# Reading an antibody interface on a plant peptidylprolyl isomerase

The starting design is an antibody Fv, made of a VH and a VL chain, set against a peptidylprolyl isomerase from a flowering plant. Every structure and binding outcome here is computed, and none is measured.

Target: MGISPLMVMWLVAIHYYGRLAAKQGWRFDSTYDHKDETGEPIPFSFILGSGKVISGIESAVRSMKVGGLRRVIIPPSQGYQNTSQEPLPPNYFDRQRLFTTIFNPTRLANGEGATLGTVIFDIELVSLRHL

Starting design: VH: EVKLHQSGAELVNPGASVKISCKAPGYTSDADFIEWVKQRPGHGLEWIGEIFTGDSGTNYNEKFKDKATFTADTSSNTAYMQLSSLTSDDSAVYYCAKGFFSYWGQGTTVTVSS VL: DIELTQSPSSMYASLGERVTITCKASQDIKNYLNWFQQKPGKSPKTLIYHANKLADGVPSRFSGSGSGQDYSLIISSLEFEDMGIYYCLQTDKYPLTFGGGTKLELK

The two are predicted to dock like this:
Amino acid sequence: MGISPLMVMWLVAIHYYGRLAAKQGWRFDSTYDHKDETGEPIPFSFILGSGKVISGIESAVRSMKVGGLRRVIIPPSQGYQNTSQEPLPPNYFDRQRLFTTIFNPTRLANGEGATLGTVIFDIELVSLRHL
Amino acid sequence: EVKLHQSGAELVNPGASVKISCKAPGYTSDADFIEWVKQRPGHGLEWIGEIFTGDSGTNYNEKFKDKATFTADTSSNTAYMQLSSLTSDDSAVYYCAKGFFSYWGQGTTVTVSS
Amino acid sequence: DIELTQSPSSMYASLGERVTITCKASQDIKNYLNWFQQKPGKSPKTLIYHANKLADGVPSRFSGSGSGQDYSLIISSLEFEDMGIYYCLQTDKYPLTFGGGTKLELK
């Protein structure tokens, strides 16, 4: 026994479609490509406020209702700050291309624009559950 | 042609550690993933893991998570792999690679004496 | 882990011959497969990425094909410099895994 004081925590599940603003809108990940044994898409789940998910997604979810759909344009400051922040594409190629694009200061300096690190998420709030 | 330069061959005692360096050319500043690969005679190639030089974030093959430790020094464009608690099974050629495996180091032979 | 089974483990071929090397994955890897060539005492060299895309500087006699679980590397007309060991690598899921290799020798 040794239970910390309980906090009110929300378990969030979303579907998403994530694209770079750069690379002509290349889709780097989508929950609709993550399927279970029956072929059903697996939603992405996280605890709101855990700090493991990019802050742009957390901000968007806080303003959504279950069943809602929203396109979020996430500036670099609210996007991926490191390679451990979720959601992460599951395969090697997509991770490599994502992070070598958004952490590339030489390409920003070469006029590829302020949008180089900007990500775009289409988010569906699937469920919201009090823990 | 971009080539990676690895540190030289190592002959070490069982139980020791070794640190292998992998240096990229100094004219690139872009962050990249550095892959580490093991090759033993008769055992082909094994992926050890990777490090992203932009944040030093690592991803290890579970087989090697207690054997290998990756670090990177962006100011010198050099990545490192430390192998610990060496045994004869660690005797191999170790490669680094970058750019989606487009560029490879020349390999570093590690020999663990019996 | 995804297993890659290469066939054959070794083979002999004549100059000018068409050579086919296969790589079978234990599950669908969605064309996330690379091919490498390794000559004795040298590092691997990337030939093909994403199943069928030719790497820069690789001669056009090399090509890749396949999908799902079954992939092939093809050398349309074997040259002396093509001898060595060929490996496939899947990049669909971590950990990355290599095939066991195919040794190609001149007949």

Numbering runs sequentially along each chain, without an antibody numbering scheme. Binder residues carry VH or VL, and unprefixed residues belong to the target.

The Fv gathers around Y92, a tyrosine in a helical stretch of the target. VH F100 and F101 and VL T91, Y94 and L96 lie against it, and VH E35 hydrogen-bonds to it. Nearby, VH F33 and F52 meet F99, VH D55 hydrogen-bonds to T83, and VH S29 and D30 reach T106.

## Trial 1: VH E35R

The glutamate at VH 35, in CDR-H1, rests against Y92 and hydrogen-bonds to it. With arginine there, the design is predicted to bind more weakly.

No reliable pose emerges. Arginine is longer and oppositely charged, and probably cannot replace a carboxylate as partner to the tyrosine hydroxyl.

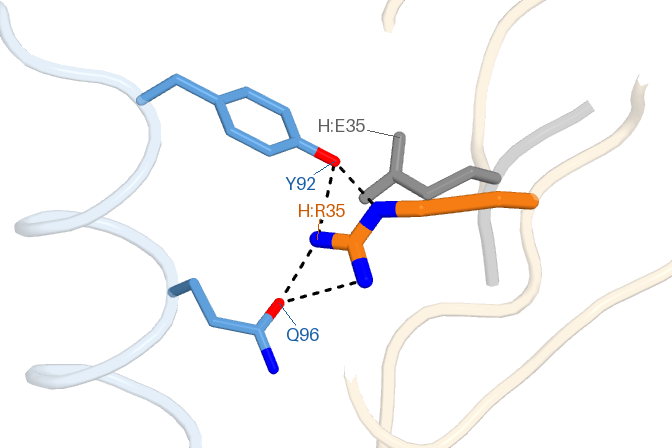
VH E35R beside Y92 and Q96, with the old side chain gray, the new one orange and target residues blue. In every panel, a dashed line is a polar contact in that particular model; the text follows the consensus of the predictions, so the two can differ.

## Trial 2: VH F101V, VL Y32F and Y94W

Three aromatics change: VH F101 touches Y92, VL Y32 touches N91 and F93, and VL Y94 touches Y92 and R95. Predicted binding is far worse.

The complex has no dependable arrangement. Shrinking one neighbor of Y92 while enlarging another may spoil its pocket, though no swap is tested alone.

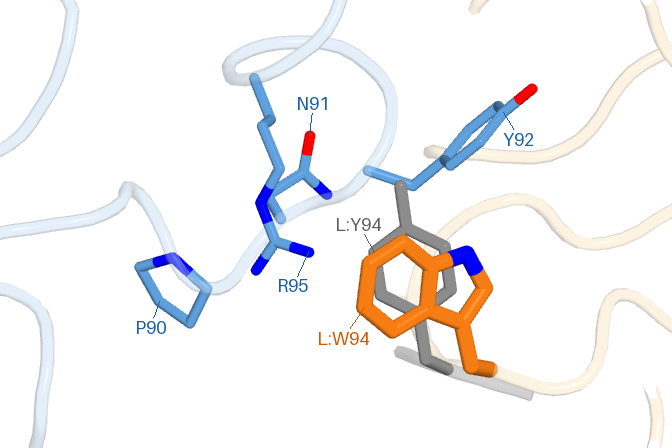
VL Y94W with P90, N91, Y92 and R95.

## Trial 3: VH F52D

VH F52, in CDR-H2, lays its ring against T83, F99 and F103. The aspartate variant is predicted to bind much more weakly.

Its placement is uncertain. A small, charged side chain likely suits this greasy patch poorly, since burying it means giving up water.

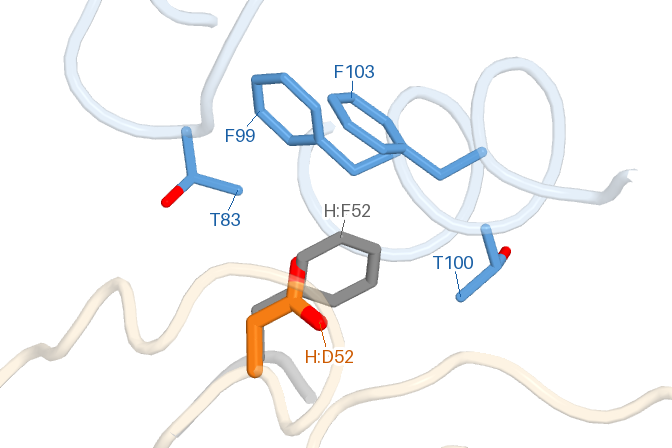
VH F52D laid onto the earlier design's pose, with T83, F99, T100 and F103.

## Trial 4: VH E35Y and E50R, VL Y94M

VH E35 hydrogen-bonds to Y92, VH E50 grazes it, and VL Y94 lies against Y92 and R95. Together, these swaps are predicted to bind far worse.

The model settles on no convincing pose. Replacing both acids with bulkier residues could crowd Y92 and put positive charge near R95, but the methionine may also contribute.

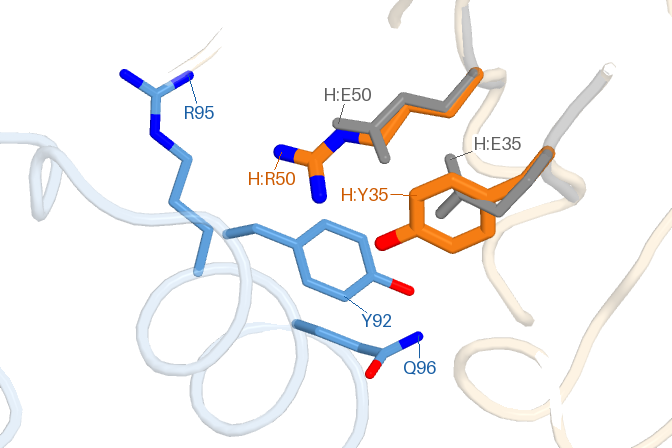
VH E35Y and E50R laid onto the earlier design's pose, with Y92, R95 and Q96.

## Trial 5: VH S29V, F33V and G57R

VH S29 hydrogen-bonds to T106, VH F33 covers Q96 and F99, and VH G57 only brushes T83. The result is predicted to bind much more weakly.

The new contacts cannot be read with confidence. Valine lacks both the serine's hydroxyl and the phenylalanine's reach, and arginine adds considerable bulk, so there are several possible causes.

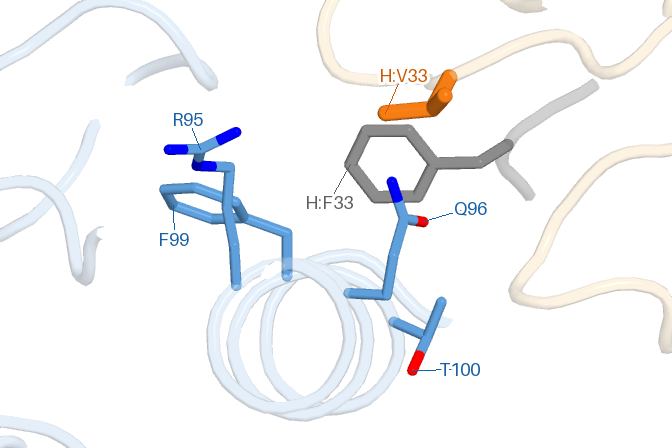
VH F33V with R95, Q96, F99 and T100.

## Trial 6: VH G57D and F100Y, VL Y32Q and Y94I

VH G57 sits at the edge of T83, while VH F100 meets Y92, F93 and Q96. VL Y32 leans on N91 and F93, and VL Y94 on Y92 and R95. Predicted binding falls sharply.

No trustworthy pose remains. Losing two VL rings may matter, but their effect cannot be separated from the VH changes.

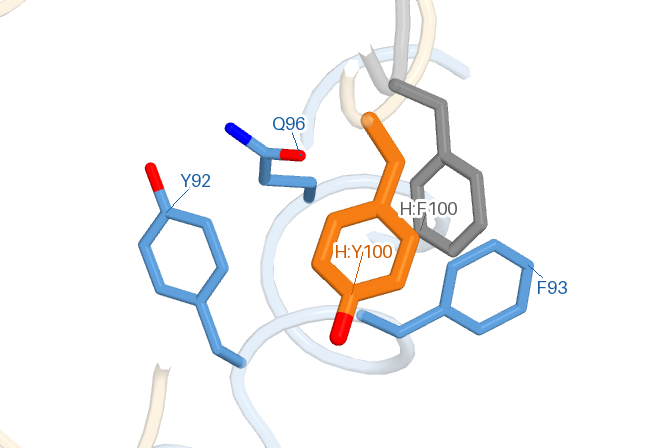
VH F100Y with Y92, F93 and Q96.

## Trial 7: VH F52A

Alanine trims the VH F52 ring, which touches T83, F99 and F103, to a methyl group. This design is predicted to bind far worse.

The Fv is not placed with any certainty. Alanine adds no charge, so the loss of the ring itself appears enough to do the damage.

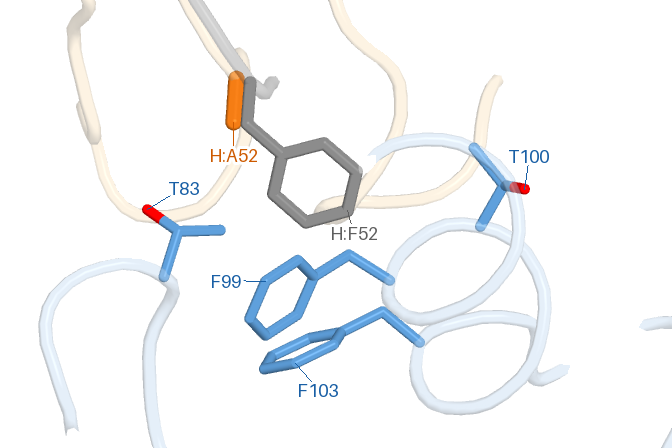
VH F52A laid onto the earlier design's pose, with T83, F99, T100 and F103.

## Trial 8: VH F52K

Lysine puts a long, positively tipped chain where VH F52 meets T83, F99 and F103. The variant is predicted to bind much more weakly.

Again the pose is unresolved. Acidic, small and basic replacements all fare badly, suggesting that this patch needs a broad hydrophobic face. The starting design is still the running best.

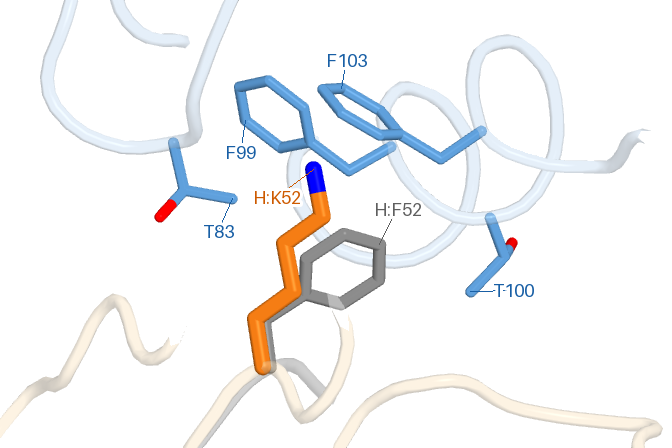
VH F52K laid onto the earlier design's pose, with T83, F99, T100 and F103.

## Trial 9: VH S29F and G54F, VL D92A

VH S29 hydrogen-bonds to T106, VH G54 has no lasting contact, and VL D92 skims P90, N91 and Y92. The trio is predicted to bind more tightly and becomes the running best.

VH F54 now lies against F103, while VH F29 finds no steady partner and VL A92 stays peripheral. Elsewhere, VH D30 meets P105, VL K30 hydrogen-bonds to the backbone of D33, and VL Y32 leaves F93. Extra hydrophobic cover on F103 is a plausible reason for the gain, though it is not isolated.

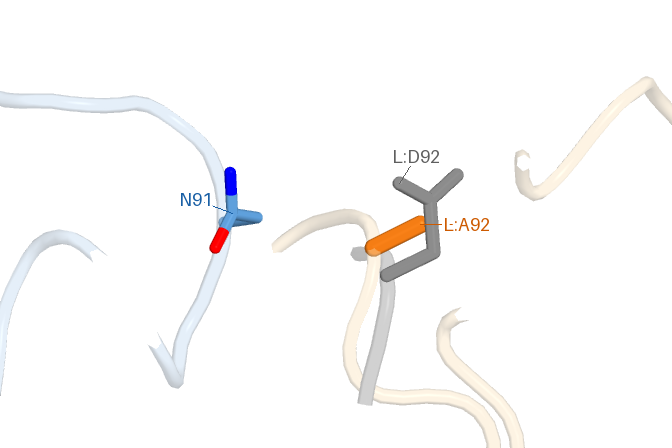
VL D92A beside N91.

## Trial 10: VH G57H

VH G57, in CDR-H2, makes only glancing contact with T83. With histidine, the design is predicted to bind worse than the running best.

VH H57 reaches S84, and VL Y32 regains F93, so the contacts do not explain the decline. The loop may prefer glycine's backbone freedom.

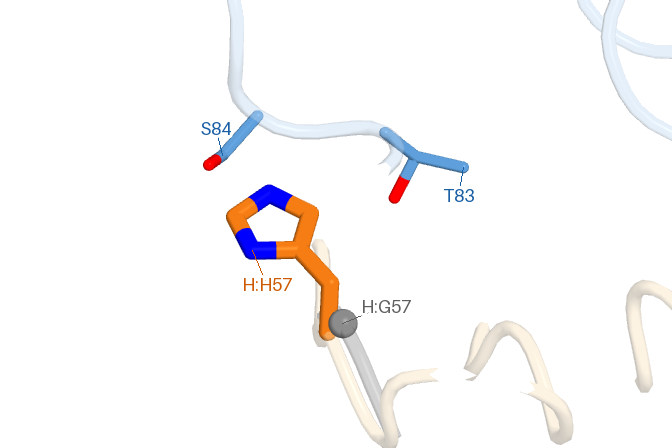
VH G57H with T83 and S84.

## Trial 11: VL Y32N

In the running best, VL Y32 of CDR-L1 rests on N91 and hydrogen-bonds to it. Asparagine is predicted to bind better and is carried forward.

VL N32 keeps the hydrogen bond. VL T91 gains a backbone hydrogen bond with N91, and VL Y94 pairs backbones with P90, while VL K30 loses its bond to D33. The smaller side chain may let CDR-L3 settle closer to the target's loop.

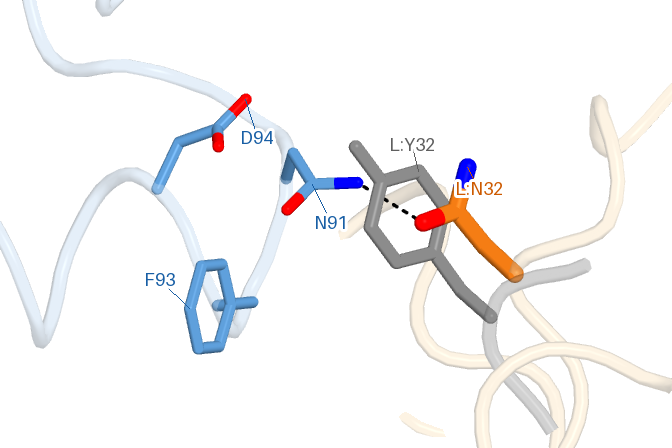
VL Y32N with N91, F93 and D94.

## Trial 12: VH F29K, A31P and F54G, VL N32Y

VH F29 has no steady partner, VH A31 touches P105, VH F54 covers F103 and L108, and VL N32 hydrogen-bonds to N91. This combination is predicted to bind much more weakly.

VH K29 is also unengaged, and VH P31 still meets P105, but VH G54 loses the ring's contacts. VL Y32 bonds to N91 and lies against N91 and F93, while the backbone bonds gained in trial 11 disappear. These losses probably contribute, in unknown shares.

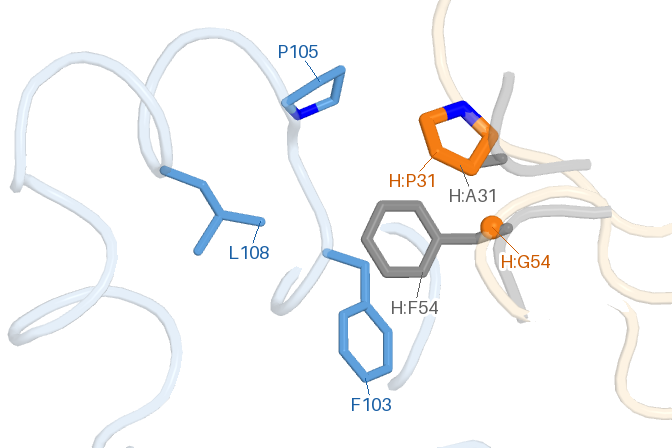
VH A31P and F54G with F103, P105 and L108.

## Trial 13: VH D30N, F33G and F54P, VL K30L

VH D30 touches P105, VH F33 spans Q96, F99 and T100, VH F54 covers F103 and L108, and VL K30 grazes D33. The prediction is for far worse binding.

No credible pose is found. Removing two rings from the target's hydrophobic face is a likely cause, and glycine and proline could also reshape the loops.

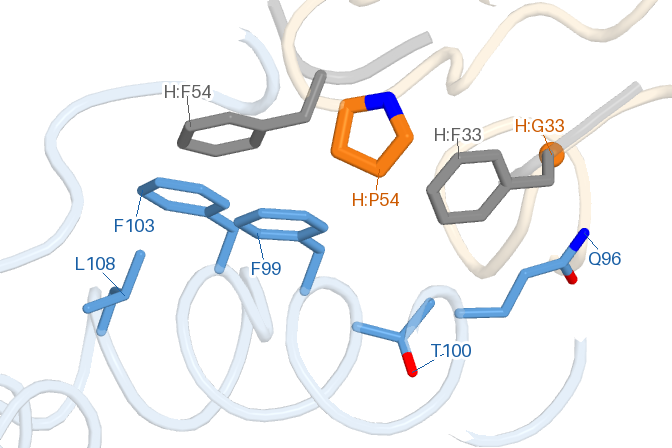
VH F33G and F54P laid onto the earlier design's pose, with Q96, F99, T100, F103 and L108.

## Trial 14: VH F33V, VL K30T, Y94F and L96I

VH F33 lies across Q96, F99 and T100, and VL K30 brushes D33. VL Y94 meets Y92 and R95 and pairs backbones with P90, while VL L96 flanks Y92. The design is predicted to bind much more weakly.

Its docking is unclear. VH F33V also appeared in trial 5, making it a suspect, but even conservative changes around Y92 could disturb the fit.

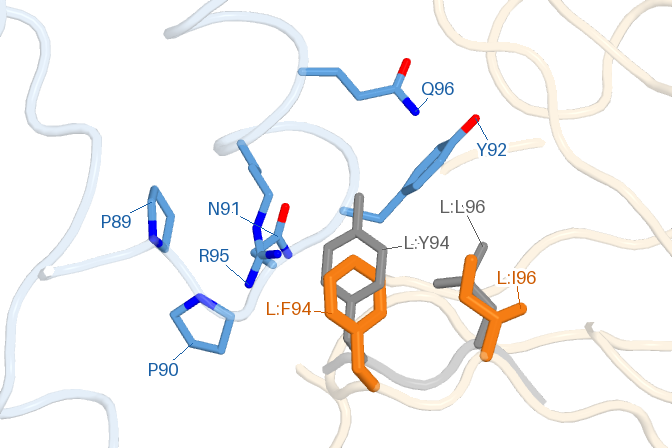
VL Y94F and L96I laid onto the earlier design's pose, with P89, P90, N91, Y92, R95 and Q96.

## Trial 15: VH D32F and F100G, VL N32D and A92D

VH D32 has no lasting contact, while VH F100 presses on Y92, F93 and Q96. VL N32 hydrogen-bonds to N91, and VL A92 skims P90 and N91. The set is predicted to bind more tightly and becomes the running best.

VH F32 makes no steady contact, VH G100 and VL D92 only graze the target, and VL D32 keeps the bond to N91. VH D30 leaves P105, VH E50 loses a hydrogen bond to Q96, and VL Y94 loses its backbone bond with P90. The contacts do not account for this gain.

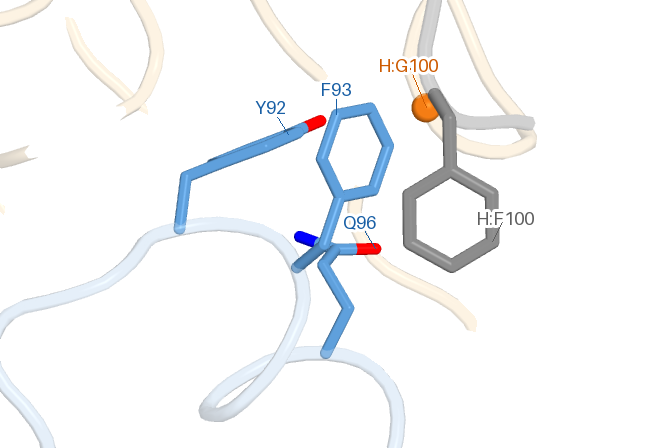
VH F100G with Y92, F93 and Q96.

## What this target wants

The overall best is the trial 15 design, which has a confidently modelled interface and is predicted to bind far better than the start. It carries VH S29F, D32F, G54F and F100G, plus VL Y32D, with VL 92 back at aspartate.

Final design: VH: EVKLHQSGAELVNPGASVKISCKAPGYTFDAFFIEWVKQRPGHGLEWIGEIFTFDSGTNYNEKFKDKATFTADTSSNTAYMQLSSLTSDDSAVYYCAKGGFSYWGQGTTVTVSS VL: DIELTQSPSSMYASLGERVTITCKASQDIKNDLNWFQQKPGKSPKTLIYHANKLADGVPSRFSGSGSGQDYSLIISSLEFEDMGIYYCLQTDKYPLTFGGGTKLELK

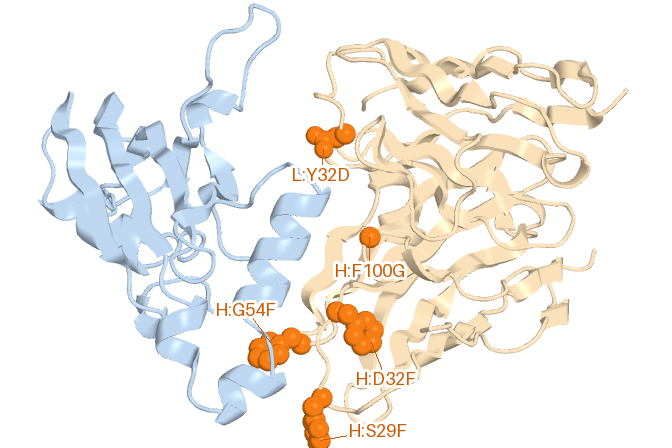
The final complex, with the target pale blue, the binder pale orange and side chains that differ from the start as orange spheres.

The predictions favor a close fit around Y92. VH E35 supplies a carboxylate that hydrogen-bonds to Y92 and Q96, while VH F101 and VL T91, Y94 and L96 provide aromatic and aliphatic walls. The ring at VH 100 appears dispensable, at least alongside the other final swaps.

They also favor phenylalanines at VH 33, 52 and 54 over the face formed by F99, T100, F103 and L108. The evidence is firmest at VH 52, since the other two changed only in groups. At the edges, they favor a short hydrogen-bonding side chain at VL 32 for N91, and the best design keeps VH D55 bonded to T83.

The changes to avoid, by these predictions, are arginine at VH 35, small or charged residues at VH 52, and histidine in place of VH G57. Caution is also warranted at VH F33 and VL Y94, since every combination that altered either is predicted to bind far worse.